# Fitting an antibody to a YlxR domain

Let's begin with the surface our antibody covers. It is mostly helical: one stretch offers leucine and isoleucine among polar side chains, and another carries neighbouring glutamates flanked by a lysine and an arginine. It belongs to a YlxR domain-containing protein from unclassified Candidatus Epulonipiscium.

Here is the target: MKDKQELIRVVRSNMGTVSIDFTGKSPGRGAYICNNLDCLQRAIKTRGLERSFKTAVPKCIYEELLRQGSV

And here is the starting antibody Fv: VH: EVKLDETGGGLVQPGRPMKLSCVASGFKFKLVSMNWVRQSPEKGLEWVAQILPKVLDSETYYSDSVKGRFTISRDDSKSSVYLQMNNLRVEDMGIYYCTGELGDIDYWGQGTSVTVSS VL: DVVMTQTPLSLPVSLGDQASISCRSSQSIDQSLGNGYLRWYLQKPGQSPKVLIYKISERVSGVPDRFSGSGSGTDFTLKISRVEAEDLGVYFCSQYYNFRWTFGGGTKLEIK

Every structure here is predicted, and every verdict on binding is computed from those structures rather than measured. Residues are numbered sequentially along each chain, without an antibody numbering scheme. Each round mutates the best design so far, which we call the reference.

## Round 1

We start with heavy-chain Pro53Phe + Leu56Trp and light-chain Tyr37Asn + Tyr54Gln, which together are predicted to be strongly deleterious. In the reference, heavy-chain Leu56 nestles against target Lys59, Tyr62, Glu63 and Leu66, while light-chain Tyr37 hydrogen-bonds to target Glu64. The other mutated positions make little or no contact. The variant cannot be placed reliably; the larger rings may crowd the helix, but we cannot blame any one mutation.

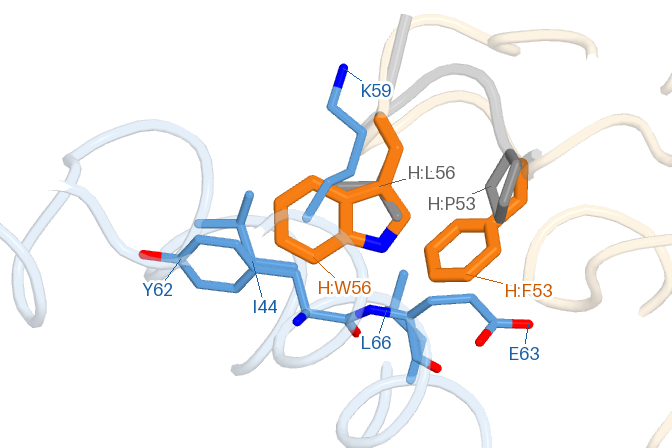
Heavy-chain Leu56Trp + Pro53Phe on the reference pose, with old side chains gray, new ones orange, and target Ile44, Lys59, Tyr62, Glu63 and Leu66 blue. The close-ups each come from a single predicted structure, whose polar contacts are dashed; the text goes by what most predictions agree on, which may be fewer bonds.

## Round 2

Heavy-chain Asp104Ser + light-chain Phe99Gln is predicted to be neutral. Serine removes a negative charge near target Glu64 but gives up a hydrogen bond to Gln68. Glutamine trades the ring's packing on target Cys60 and Glu63 for hydrogen bonds, while still touching Lys59. The pose shifts, and gains and losses plausibly cancel. We keep the reference.

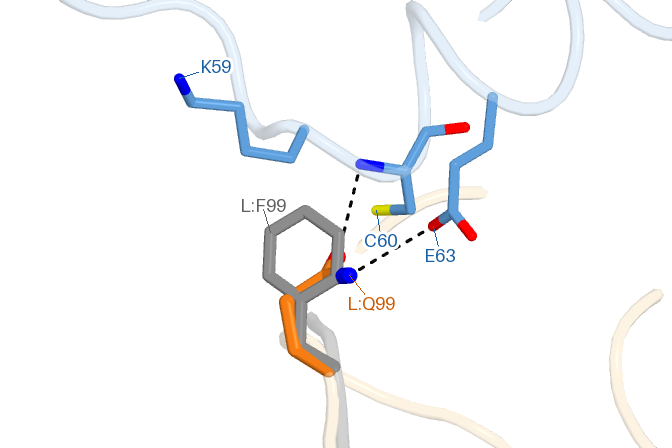
Light-chain Phe99Gln beside target Lys59, Cys60 and Glu63, with the old binder laid onto the new pose.

## Round 3

With heavy-chain Leu52Lys + Pro53Tyr and light-chain Tyr96Trp + Phe99Tyr, the antibody is much less likely to bind, by the model. Heavy-chain Leu52 and both light-chain rings originally converge on target Glu63, with Tyr96 donating a hydrogen bond. No dependable pose emerges afterward. Losing that hydroxyl could matter, as could putting a lysine beside target Lys59.

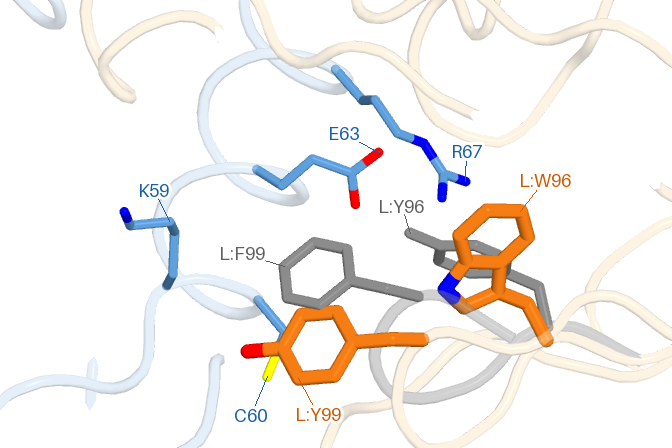
Light-chain Phe99Tyr + Tyr96Trp overlaid on the reference pose, near target Lys59, Cys60, Glu63 and Arg67.

## Round 4

Next comes heavy-chain Leu52Met + Val55Thr, and it ranks far worse. Both sit in CDR-H2, where Leu52 rests on target Lys59 and Glu63, and Val55 on Gln41, Ile44 and Lys45. The new complex is too uncertain to read contacts from. Methionine is more flexible than leucine and threonine more polar than valine, so perhaps this loop depends on compact, nonpolar packing.

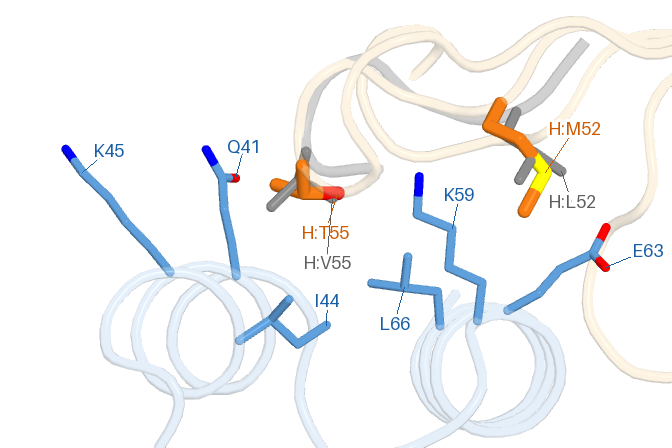
Heavy-chain Val55Thr + Leu52Met with target Gln41, Ile44, Lys45, Lys59, Glu63 and Leu66.

## Round 5

Heavy-chain Leu52Asp + Leu56Val is expected to reduce affinity sharply. Both leucines lie against target Lys59 and Glu63, and without them the model finds no convincing arrangement. Remember that charged side chains have hydrocarbon stems a leucine can cover. Aspartate may instead repel Glu63, and valine may fall short of the helix.

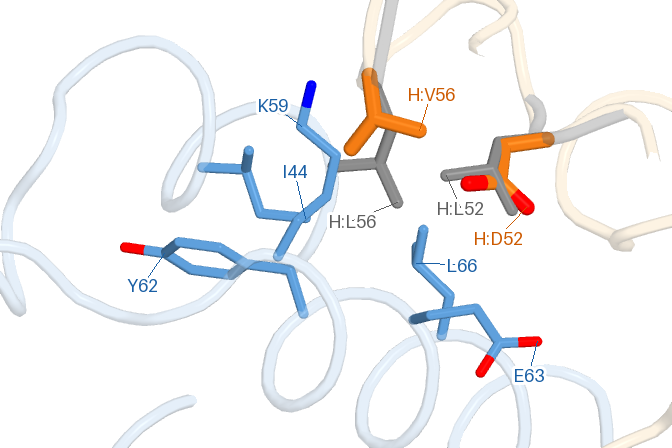
Heavy-chain Leu56Val + Leu52Asp on the reference pose, facing target Ile44, Lys59, Tyr62, Glu63 and Leu66.

## Round 6

Now take heavy-chain Pro53Ile + Gly103Asp with light-chain Tyr37Trp + Arg39Glu, a set predicted to be severely damaging. Heavy-chain Gly103, in CDR-H3, uses its backbone to hydrogen-bond with target Arg67 and Ser70. Light-chain Tyr37 also leans on Arg67, while Arg39 puts a like charge nearby. Reversing that charge looks attractive on paper, but with several changes and no trustworthy pose, its own effect stays hidden.

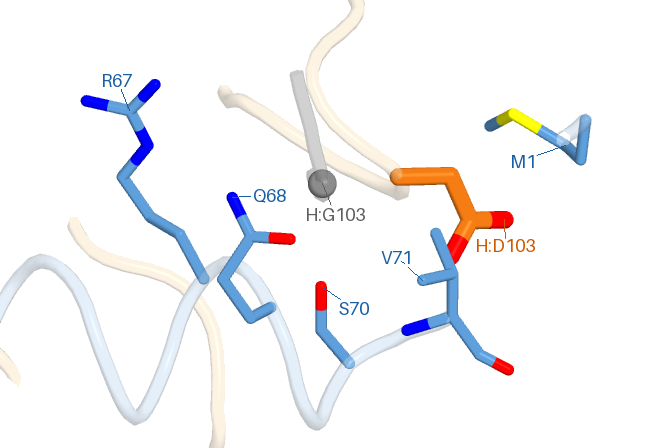
Heavy-chain Gly103Asp superimposed on the reference pose, among target Met1, Arg67, Gln68, Ser70 and Val71.

## Round 7

The combination of heavy-chain Leu56Trp + Asp57Trp and light-chain Leu33Asn + Glu58Trp ranks much worse. The light-chain positions scarcely engage the target, whereas heavy-chain Asp57 forms a salt bridge with target Lys59, beside the packing made by Leu56. The variant's placement is unresolved. Lost charge pairing and added bulk in CDR-H2 are reasonable suspects.

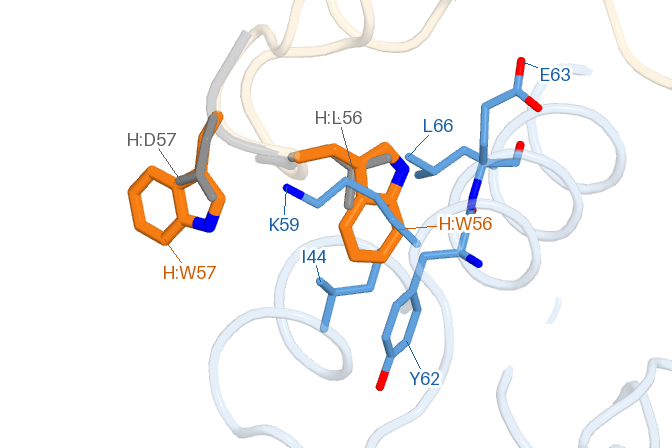
Heavy-chain Leu56Trp + Asp57Trp laid onto the reference pose, with target Ile44, Lys59, Tyr62, Glu63 and Leu66.

## Round 8

Light-chain Phe99Ile is predicted to be deleterious. The CDR-L3 ring spans target Lys59, Cys60 and Glu63, but isoleucine reaches only Cys60. Other contacts rearrange, with heavy-chain Gln50 losing its hydrogen bond to target Glu63 and light-chain Lys55 gaining one to Gln68. Glutamine kept the ring's span in the neutral pair of round 2, so reach may matter more here than hydrophobicity.

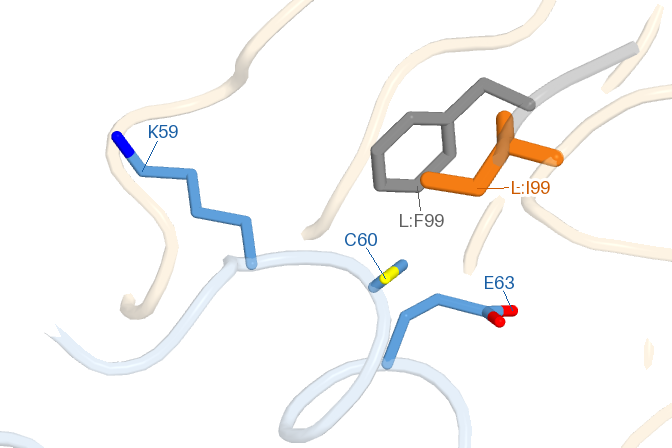
Light-chain Phe99Ile next to target Lys59, Cys60 and Glu63.

## Round 9

For heavy-chain Leu31Tyr + Leu56Glu, the model makes binding far less likely. Leu31, in CDR-H1, originally touches target Leu37 and Gln41, and Leu56 sits against target Glu63 and Leu66. We have no reliable pose for the pair. Glutamate would bring a like charge toward Glu63, although this round alone cannot separate the mutations. Our reference is still the starting design.

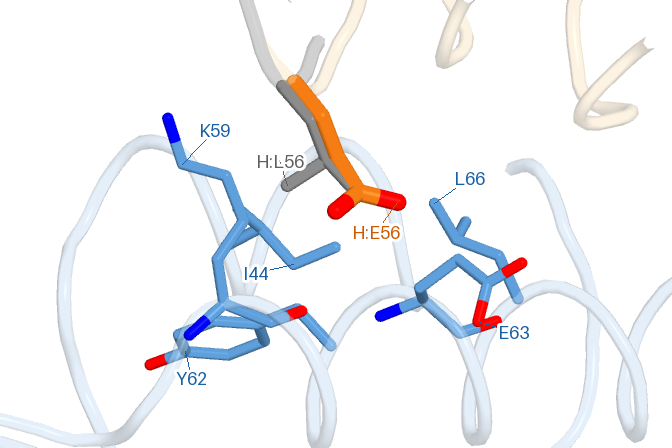
Heavy-chain Leu56Glu on the reference pose, beside target Ile44, Lys59, Tyr62, Glu63 and Leu66.

## Round 10

Heavy-chain Glu101Val + Asp104Asn is expected to enhance affinity. Valine keeps the glutamate's packing against target Arg67. Asparagine only grazes target Gln68, where aspartate made a hydrogen bond, but the like-charge encounter with Glu64 is gone. Some contacts disappear elsewhere, including the bond from heavy-chain Gln50 to target Glu63. The gain may therefore come from shedding negative charge near an acidic patch. We carry both mutations forward.

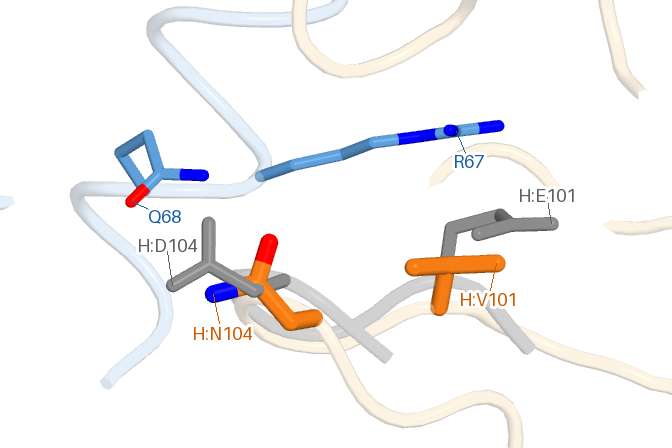
Heavy-chain Asp104Asn + Glu101Val with target Arg67 and Gln68.

## Round 11

Against this new reference, heavy-chain Leu31Ile ranks worse. Isoleucine retains the packing on target Leu37 and Gln41 and even adds Ser70, so the contacts don't explain the result. Branching closer to the backbone might suit the loop less well. Leucine stays.

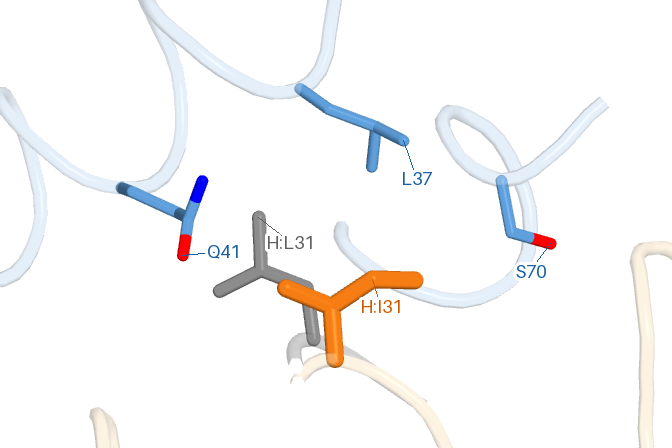
Heavy-chain Leu31Ile near target Leu37, Gln41 and Ser70.

## Round 12

At the same position, heavy-chain Leu31Tyr is predicted to be beneficial. Tyrosine preserves the packing on target Leu37 and Gln41 and adds a hydrogen bond to Asp38, which neither leucine nor isoleucine can offer from its side chain. That plausibly explains the gain. Elsewhere, heavy-chain Val55 picks up target Leu66, and heavy-chain Gly103 loses its bond to Ser70.

Tyrosine joins the reference. Looking back, this points to Leu56Glu as the likely problem in round 9, although the background has since changed.

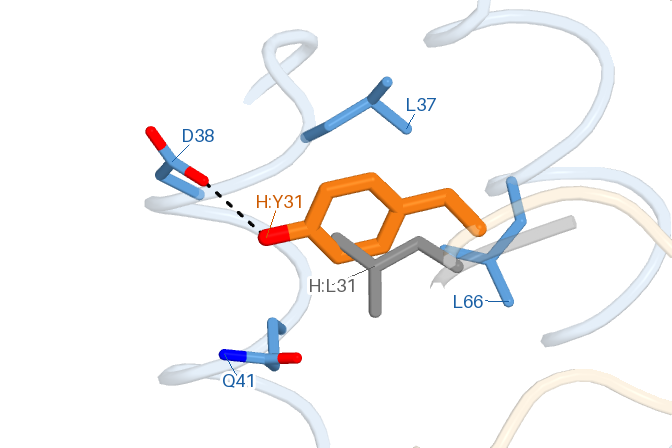
Heavy-chain Leu31Tyr among target Leu37, Asp38, Gln41 and Leu66.

## Round 13

Heavy-chain Ser33Tyr is predicted to be highly damaging. The small CDR-H1 serine hydrogen-bonds to target Glu63; tyrosine loses that bond and lies against Glu63 and Arg67 instead. Light-chain Tyr96 also loses its packing on Arg67, though heavy-chain Gly103 regains its bond to Ser70. Extra bulk seems a poor substitute for a well-placed hydroxyl, and we keep serine.

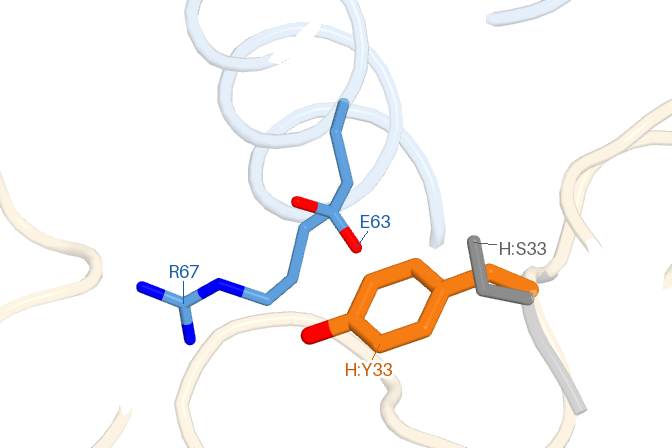
Heavy-chain Ser33Tyr beside target Glu63 and Arg67.

## Round 14

In CDR-L1, light-chain Gly36Tyr is predicted to be tolerated, ranking about level with the reference. Neither residue makes a lasting contact with the target, which probably explains the indifference. Light-chain Tyr96 again loses its packing on target Arg67, suggesting that this loss alone does not account for round 13. The reference stands.

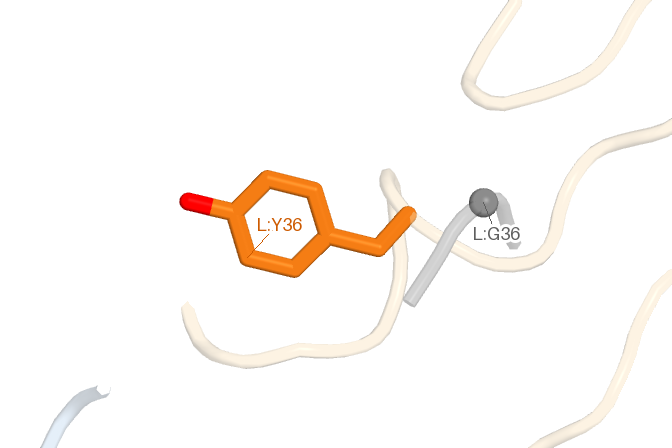
Light-chain Gly36Tyr, with no target residue close enough to draw.

## Round 15

Heavy-chain Gly103Gln with light-chain Ser32Leu + Tyr37Gly + Val60Ala is predicted to be advantageous. Glutamine keeps the backbone hydrogen bond to target Arg67 and adds packing on Ser70. None of the new light-chain residues holds a steady contact. Before the change, light-chain Ser32 only brushes the target, Val60 is uninvolved, and Tyr37 has already lost its starting contacts.

Elsewhere, heavy-chain Lys28 gains a salt bridge to target Asp38, heavy-chain Tyr31 packs against that same aspartate, and heavy-chain Asn104 forms a backbone bond with Arg67. Some packing on target Leu37 and Leu66 is lost. Glutamine is a tempting explanation, but nothing isolates it, and all four mutations go forward together.

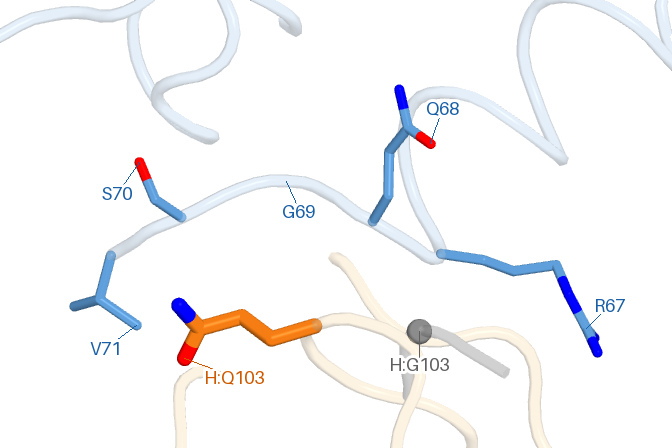
Heavy-chain Gly103Gln with target Arg67, Gln68, Gly69, Ser70 and Val71.

## What this target wants

The best design comes from round 15. It carries heavy-chain Leu31Tyr + Glu101Val + Gly103Gln + Asp104Asn and light-chain Ser32Leu + Tyr37Gly + Val60Ala. It ranks far better than the start, and its interface is predicted with confidence.

Here is its sequence: VH: EVKLDETGGGLVQPGRPMKLSCVASGFKFKYVSMNWVRQSPEKGLEWVAQILPKVLDSETYYSDSVKGRFTISRDDSKSSVYLQMNNLRVEDMGIYYCTGVLQNIDYWGQGTSVTVSS VL: DVVMTQTPLSLPVSLGDQASISCRSSQSIDQLLGNGGLRWYLQKPGQSPKVLIYKISERASGVPDRFSGSGSGTDFTLKISRVEAEDLGVYFCSQYYNFRWTFGGGTKLEIK

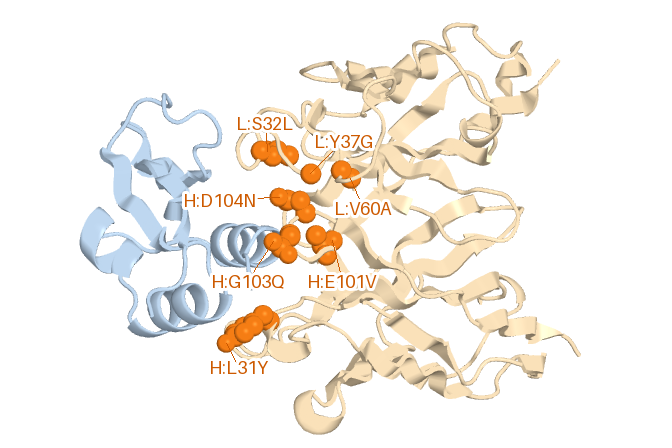
The final complex, with the target pale blue, the binder pale orange, and side chains that differ from the start as orange spheres.

So what should we take away? Around target Leu37, Asp38 and Gln41, the predictions favor a side chain that both packs and donates a hydrogen bond, as heavy-chain Tyr31 does, with heavy-chain Lys28 supplying a complementary charge. At target Glu63, they favor hydroxyls from heavy-chain Ser33 and light-chain Tyr96, alongside a residue with the reach of light-chain Phe99.

They also favor keeping heavy-chain Leu52, Val55 and Leu56 aliphatic, with heavy-chain Asp57 and Glu59 pairing with target Lys59, although the evidence for this loop comes from combined mutations and retained contacts. Along target Arg67 to Ser70, they favor a less acidic CDR-H3, where heavy-chain Val101 packs and Gln103 and Asn104 bond through their backbones.

By these predictions, the changes to avoid are bulk or charge in the CDR-H2 packing positions, a large ring at heavy-chain 33, and isoleucine at heavy-chain 31 or light-chain 99.